# Shaping a nanobody against a TsaA-like domain-containing protein

The target, a TsaA-like domain-containing protein: MSSFAVTPIGTVENERTDVQHSDNWGAVRSTIVIDERFGEACLQGLEDFSHVEVLFIFDQLPELDDYREPRPNRGRPDLPPVGIFAGRGPRRPNRIGSTCCAIEFVRGRELTVVGLDAVSGTPVVDLKPVMAEFLPVNVSQPEWVSRLMSEYFKP

The starting nanobody: QVQLVESGGGLVQAGGSLRLSCAASGFTSSIKLIAWFRRAPGKEREFVAAILWSTDRPFYTDSVKGRFTISRDHAKNTVSLQMNSLRPEDTAVYYCAAGESKSPSESRFKYWGQGTRVTVSA

Co-folded model of the target and the binder:
Amino acid sequence: MSSFAVTPIGTVENERTDVQHSDNWGAVRSTIVIDERFGEACLQGLEDFSHVEVLFIFDQLPELDDYREPRPNRGRPDLPPVGIFAGRGPRRPNRIGSTCCAIEFVRGRELTVVGLDAVSGTPVVDLKPVMAEFLPVNVSQPEWVSRLMSEYFKP
Amino acid sequence: QVQLVESGGGLVQAGGSLRLSCAASGFTSSIKLIAWFRRAPGKEREFVAAILWSTDRPFYTDSVKGRFTISRDHAKNTVSLQMNSLRPEDTAVYYCAAGESKSPSESRFKYWGQGTRVTVSA
């Protein structure tokens, strides 16, 4: 199986520096600053979208040593053990985060978003506009996800 | 039809304050930003401040942060620019503009007022 290298395209700037604070992302305002190598027009057109998908790396948290055993999310005993890919936790293979965020402002290489669940300094590896054709319909989830997520996107 | 009318310009000493007002009418749901731009003598028109129409979130150019405040009065459909600690380099014609995108780029603003003159004396 091949390995692939990914080079960050930019960096998150916001007021969240505490990697142990894992909830209350819903009103977090972040500026994603794109590397100058992409030029001042790199975000042009994105100002016409309502949302952007941000792909980033949870680089400030360690990986797990072993992903084979089901675990309850956040180690919470009230949640069922699930495999690593049935959760979205940061301590996963490759530590990729993926979040659809509301766009507030686009100027040059700076993109301001709301709801990005990344601390300041987090490397961004890609941005994709949210297009309605990519949105799933009739989404359902197990009841335990509602308990897990109850505070996650609260202000 | 979208209309923007500025008022409140005038002459003020350095260190003083002025409040500009922009009366806005005829907006459609496509309007995303209301902004103030300025043109100093011999210079290009430049972005000063904007307010995101959906949330009232303000954005500022670096040289005015901490001195200028953009705000919206929902009852009167006006957008104001409170300008404090004015400097001679703030001397310009100030324009109110409305755009249908979330970019402060001048070319993205479809609707413009006629401007109001601000002179800051040393």
């Amino acid at each position: 199986m091949s390995s692939f290298a990914v080079t960050p395209i930019g960096t998150v700037e916001n007021e969240r520096t505490d990697v142990q604070h894992s909830d209350n992302w819903g009103a977090v305002r972040s500026t994603i600053v794109i590397d100058e190598r992409f030029g001042e027009a790199c975000l042009q057109g994105l100002e016409d979208f309502s949302h952007v998908e941000v792909l980033f790396i949870f680089d400030q948290l360690p990986e797990l040593d072993d992903y084979r055993e089901p675990r309850p999310n956040r180690g919470r005993p009230d949640l069922p053990p699930v495999g690593i890919f049935a959760g979205r936790g940061p301590r996963r293979p490759n530590r990729i985060g993926s979040t659809c965020c509301a766009i507030e402002f686009v100027r040059g290489r700076e993109l301001t978003v709301v709801g990005l669940d990344a601390v300041s300094g987090t490397p961004v590896v890609d941005l994709k506009p949210v297009m309605a054709e990519f949105l799933p319909v009739n989404v359902s989830q197990p009841e335990w996800v509602s308990r897990l997520m109850s505070e996650y996107f609260k202000p | 039809q979208v209309q923007l009318v500025e008022s409140g310009g005038g002459l003020v000493q350095a260190g003083g304050s002025l409040r500009l007002s922009c009366a806005a009418s005829g907006f459609t749901s496509s309007i995303k930003l209301i902004a103030w731009f300025r043109r100093a003598p011999g210079k290009e028109r430049e972005f000063v401040a904007a307010i995101l129409w959906s949330t009232d979130r303000p954005f500022y150019t670096d040289s005015v942060k901490g001195r200028f405040t953009i705000s919206r009065d929902h009852a009167k459909n006006t957008v104001s620019l409170q300008m404090n600690s004015l400097r001679p380099e703030d001397t310009a014609v100030y324009y109110c503009a409305a755009g249908e995108s979330k970019s402060p780029s001048e070319s993205r603003f479809k609707y413009w007022g006629q401007g109001t003159r601000v002179t800051v004396s040393a």

The site joins a target strand, Ile103 to Arg107, with an acidic helical pair, Glu47 and Asp48. At the start, the binder's Leu33, Phe47, Phe59 and Pro104 gather around target Phe105, its Arg57 pairs with target Glu104, and its CDR3 loop reaches the acidic pair. Numbering runs sequentially along each chain and follows no antibody scheme.

Every structure and every effect on binding described here comes from computation, not experiment. Each step mutates the running best, which is initially the starting nanobody.

## Around target Phe105

Step 1. What does A50R do in the binder's CDR2?

Result: Predicted affinity decreases sharply. Binder Ala50 only grazes target Phe105, and with arginine there the complex has no reliable pose. A long, charged side chain probably cannot fit beside the aromatic ring. The starting design stays.

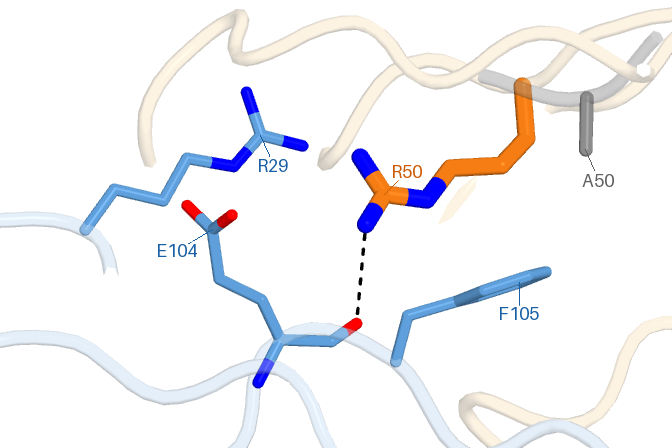
A50R near target Arg29, Glu104 and Phe105, with the old side chain in gray, the new one in orange and target residues in blue. Only one of the repeated predictions is pictured each time, with dashes for its possible hydrogen bonds; only those that persist from model to model count as bonds in the text.

Step 2. How does P104S, in CDR3, fare?

Result: The modelled interface improves, making this the running best. Like proline, binder Ser104 rests against target Phe105 and Arg107, but it adds a backbone-to-backbone hydrogen bond with target Val106. Proline lacks an amide hydrogen, so replacing it plausibly lets the loop pair with the strand. Elsewhere, binder Ala50 settles against target Phe105 and binder Asp62 forms a salt bridge with target Arg107, while binder Lys102 loses its contacts with target Glu47 and its packing against Ile103.

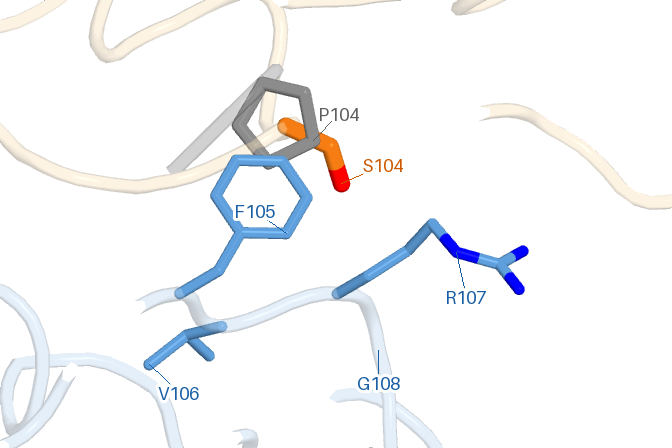
P104S beside target Phe105, Val106 and Arg107.

Step 3. What follows from L33P in CDR1 together with S104V?

Result: The predicted loss is large, and both mutations are dropped. Binder Leu33 and Ser104 both touch target Phe105, but the variant cannot be placed with confidence. Proline may distort the backbone, or branched valine may crowd the pairing with target Val106.

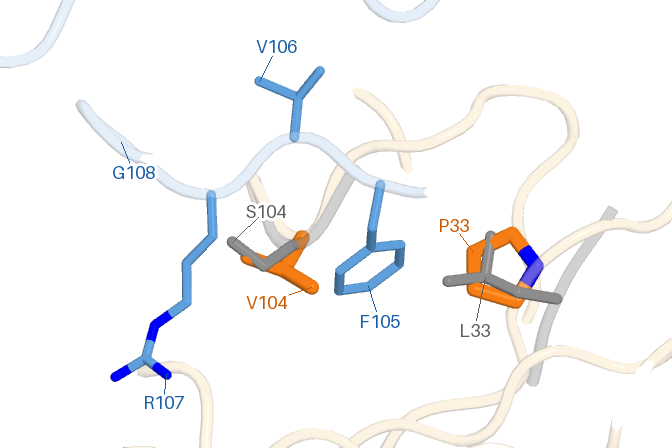
S104V and L33P with target Phe105, Val106 and Arg107.

## The target strand and the acidic pair

Step 4. What happens with L52H in CDR2 and S103K in CDR3?

Result: The pair comes out far behind in the prediction. In the running best, binder Leu52 lies against target Glu104 and binder Ser103 against target Glu47. Lysine near a glutamate looks attractive, yet no dependable pose emerges, so the contacts cannot show which mutation is responsible.

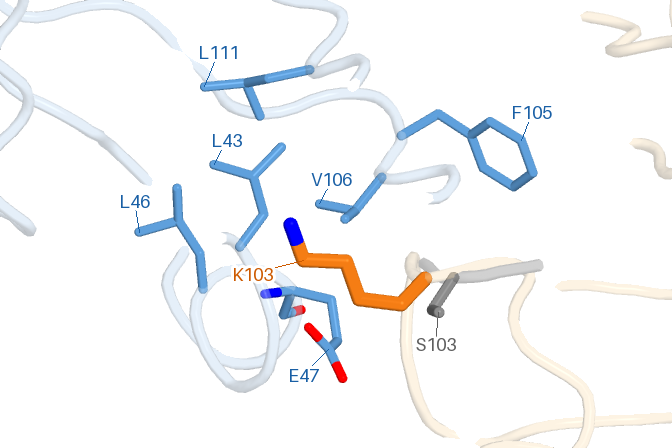
S103K, with the variant laid onto the earlier design's pose, near target Glu47, Phe105 and Val106.

Step 5. And if L33V is combined with L52R?

Result: Predicted binding is stronger, and both mutations join the running best. Binder Val33 keeps the contact with target Phe105, while binder Arg52 trades packing against target Glu104 for a hydrogen bond to its backbone. In CDR3, Ser101 leaves target Glu47 to hydrogen-bond with Asp48, and Lys102 regains contact with target Glu47 and bonds to the backbone of target Phe49. These polar links may explain the gain, but neither mutation can be credited alone.

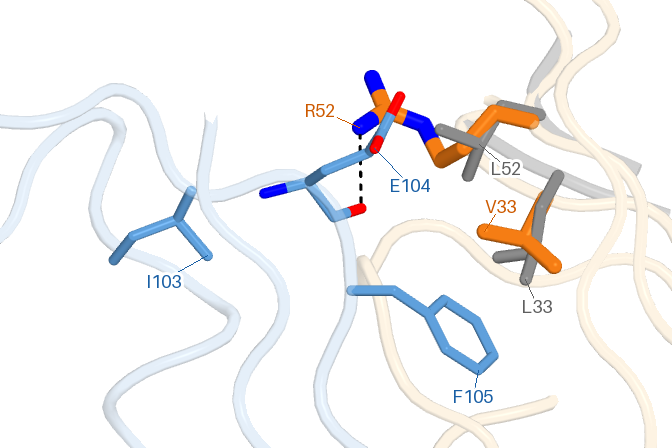
L52R and L33V beside target Ile103, Glu104 and Phe105.

Step 6. What comes of the reversal R52L alongside R108K in CDR3?

Result: Predicted affinity is about the same, so the running best keeps both arginines. Binder Lys108 preserves the salt bridges to target Glu47 and Asp48, suggesting that either positive side chain can serve. Binder Leu52 gives up the hydrogen bond but lies against target Glu104 and Phe105, while binder Val33 loses its hold on that ring. Arg52 therefore seems replaceable, unless the two mutations offset each other.

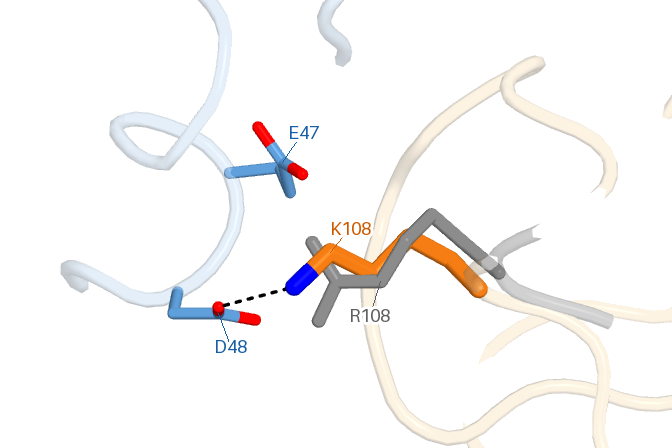
R108K facing target Glu47 and Asp48.

Step 7. How does the binder respond to A50L with S103D?

Result: The modelled interface deteriorates badly. Binder Ala50 and Ser103 sit against target Phe105 and Glu47 respectively, and replacing them leaves no trustworthy pose. Leucine may be too bulky beside the ring, and aspartate may repel the glutamate. Neither is kept.

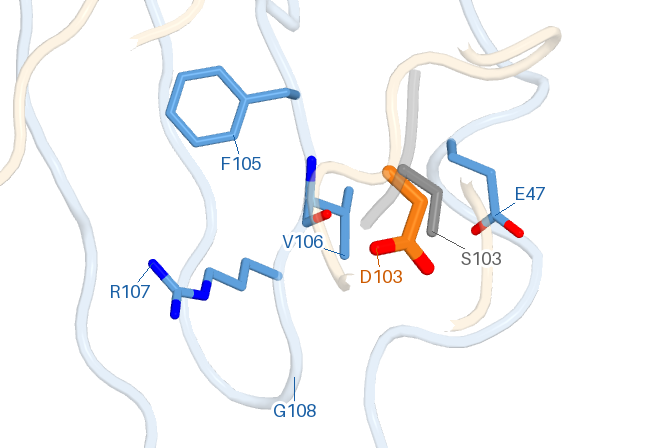
S103D near target Glu47, Phe105, Val106 and Arg107.

Step 8. What does S101Y do on its own in CDR3?

Result: Predicted binding is much weaker, and serine stays. Binder Ser101 hydrogen-bonds to target Asp48. Tyrosine presses against target Glu47 and Asp48 without that bond, and binder Lys102 loses contact with Glu47. The acidic pair appears better served by a small, well-placed hydroxyl than by an aromatic ring.

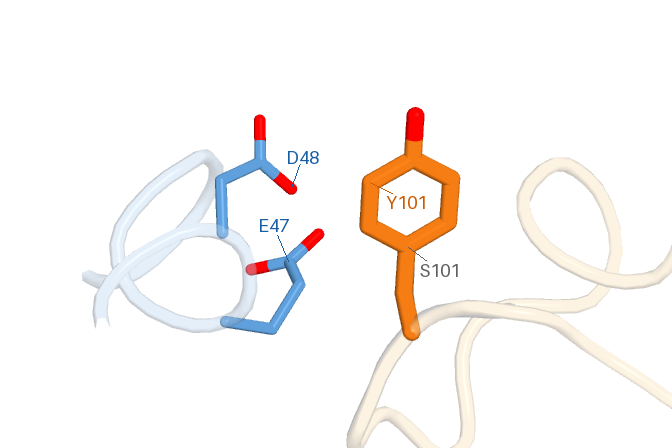
S101Y beside target Glu47 and Asp48.

Step 9. Where do T55N in CDR2 and K102T in CDR3 lead?

Result: They bring a large predicted loss and are discarded. Binder Lys102 stretches along target Glu47, Ile103 and Glu104 and hydrogen-bonds to the backbones of target Phe49 and Ile103. Threonine loses all of this, though it keeps the backbone pairing with target Val106 and touches Phe105. Target Glu104 gains a hydrogen bond from binder Asn55 and a salt bridge from binder Arg52, which releases its backbone. Losing lysine's reach is the likelier cause, although this step does not isolate it.

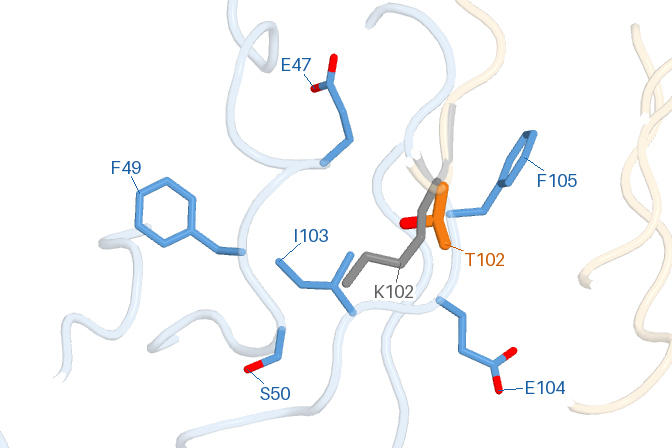
K102T among target Glu47, Phe49, Ile103, Glu104 and Phe105.

Step 10. What about K102M paired with A50F?

Result: Predicted affinity decreases steeply, leaving the running best in place. No convincing pose is found. Methionine has much of lysine's length but no amino group to offer the backbones of target Phe49 and Ile103. Phenylalanine at binder position 50 could also collide with target Phe105, which alone might explain the outcome.

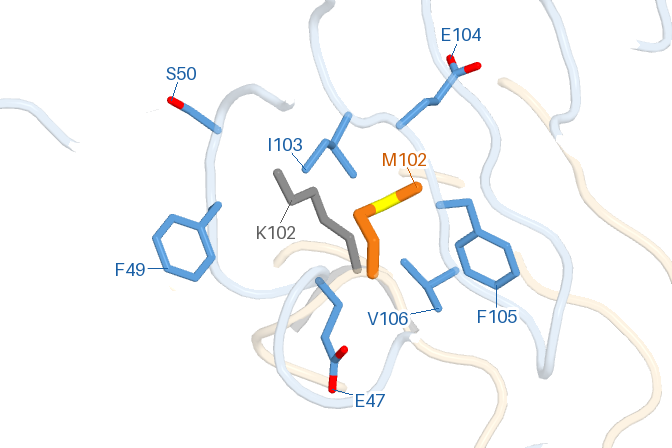
K102M, with the variant laid onto the earlier design's pose, near target Glu47, Phe49, Ile103 and Val106.

## The binder's loops in and around the site

Step 11. What is the effect of I34V in CDR1 with S54D in CDR2?

Result: The design comes out ahead in the prediction and becomes the running best. Neither position has a lasting contact with the target before or after, so the contacts do not explain the gain.

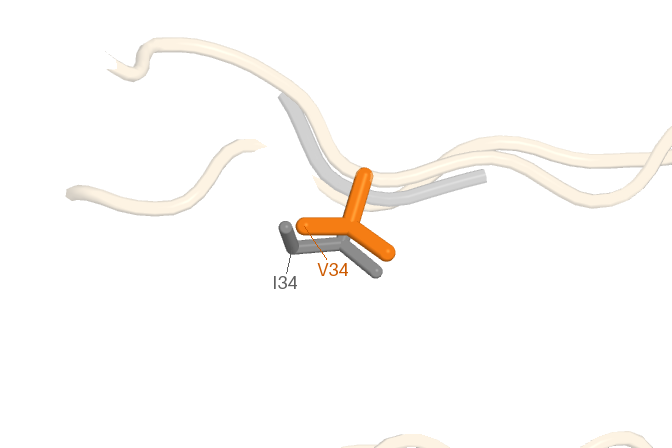
I34V, with no target residue close enough to be drawn.

Step 12. How do S30N in CDR1 and S105A in CDR3 compare with that design?

Result: Predicted binding is essentially unchanged, and neither mutation is carried forward. Both binder positions lack steady target contacts, before and after. A hydrogen bond from the backbone of binder Tyr60 to target Arg107 disappears at no evident cost.

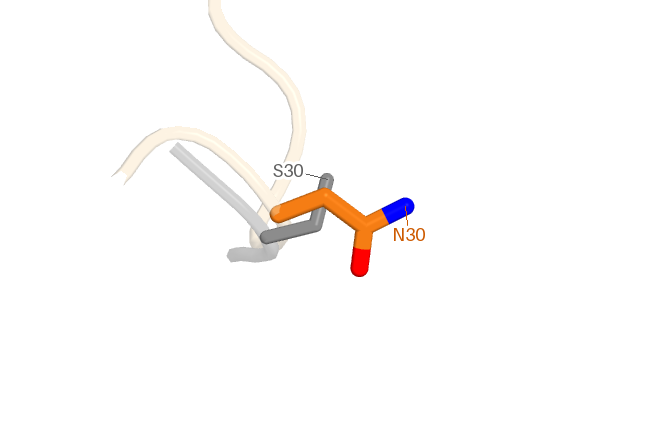
S30N, with no target residue near enough to show.

Step 13. Does D56G, in CDR2, make a difference?

Result: The prediction stays about level, and the running best stands. Neither aspartate nor glycine engages the target consistently, which may be why removing this charge matters little.

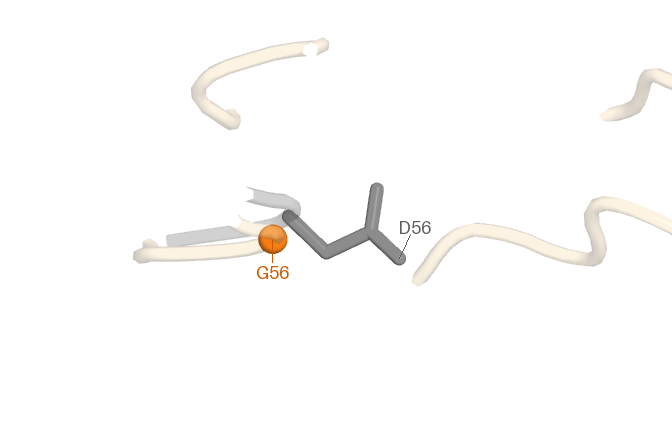
D56G, with no target residue within drawing range.

Step 14. What happens when A50T accompanies R108Q?

Result: The modelled interface deteriorates severely, and the pair is rejected. The variant has no credible pose. Neutral glutamine cannot reproduce the salt bridges from binder Arg108 to target Glu47 and Asp48, and threonine adds a branch where binder Ala50 meets target Phe105. Either change could be responsible.

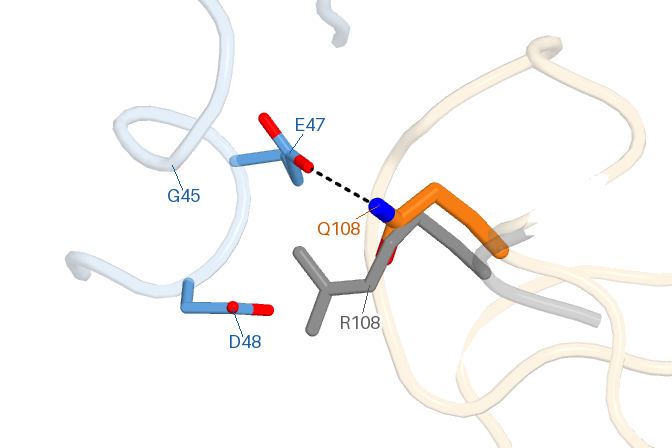
R108Q near target Gly45, Glu47 and Asp48.

Step 15. How do D56G and S105A behave together?

Result: Predicted affinity holds roughly steady, so neither is adopted. Neither binder position makes a stable target contact. As in step 12, which also includes S105A, binder Tyr60 loses its hydrogen bond to target Arg107.

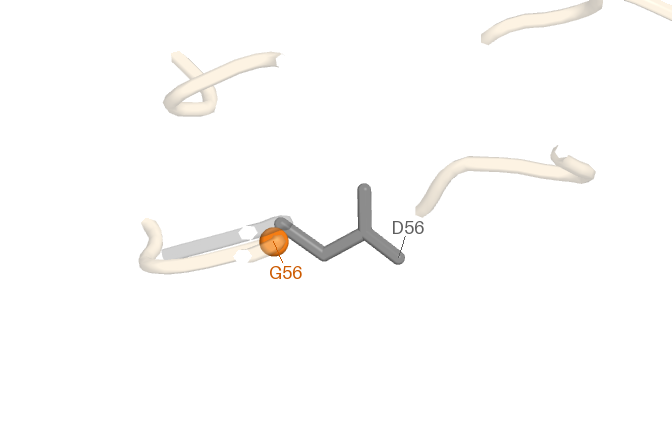
D56G in the double mutant, with no target residue close enough to appear.

## What the target wants from a binder

The overall best design comes from step 11. It carries L33V, I34V, L52R, S54D and P104S and comes out far ahead of the start in the prediction, with moderate confidence in its modelled interface.

Its sequence: QVQLVESGGGLVQAGGSLRLSCAASGFTSSIKVVAWFRRAPGKEREFVAAIRWDTDRPFYTDSVKGRFTISRDHAKNTVSLQMNSLRPEDTAVYYCAAGESKSSSESRFKYWGQGTRVTVSA

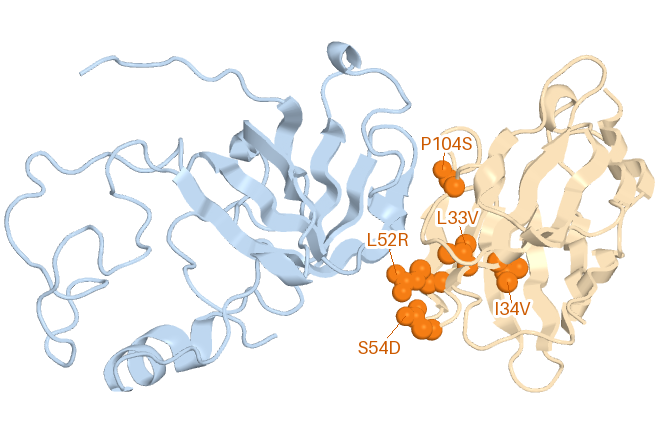
The whole final complex, with the target in pale blue, the binder in pale orange and side chains that differ from the start as orange spheres.

The predictions favor a close hydrophobic fit around target Phe105, supplied by binder Val33, Phe47, Ala50 and Phe59. Along the target strand, they favor backbone pairing with Val106 from binder positions 102 and 104. Serine is preferred to proline at 104, and at 102 lysine appears valuable for reaching the backbones of target Phe49 and Ile103.

The target's acidic pair is best met, in these models, by a small hydrogen-bond donor at binder position 101 and a positive side chain, arginine or lysine, at 108. Salt bridges from binder Arg57 to target Glu104 and from binder Asp62 to target Arg107 complete the interface, although no step tests them. Binder position 52 seems to accept arginine or leucine, and positions 30, 56 and 105 tolerate the changes tried.

Above all, the predictions argue against enlarging binder Ala50. Every variant that does so loses a reliable pose, though only A50R is tested alone. They also disfavor tyrosine at binder position 101. With less certainty, because the mutations come in pairs, they warn against proline at 33, valine at 104, a charge at 103, replacing Lys102 and neutralizing Arg108.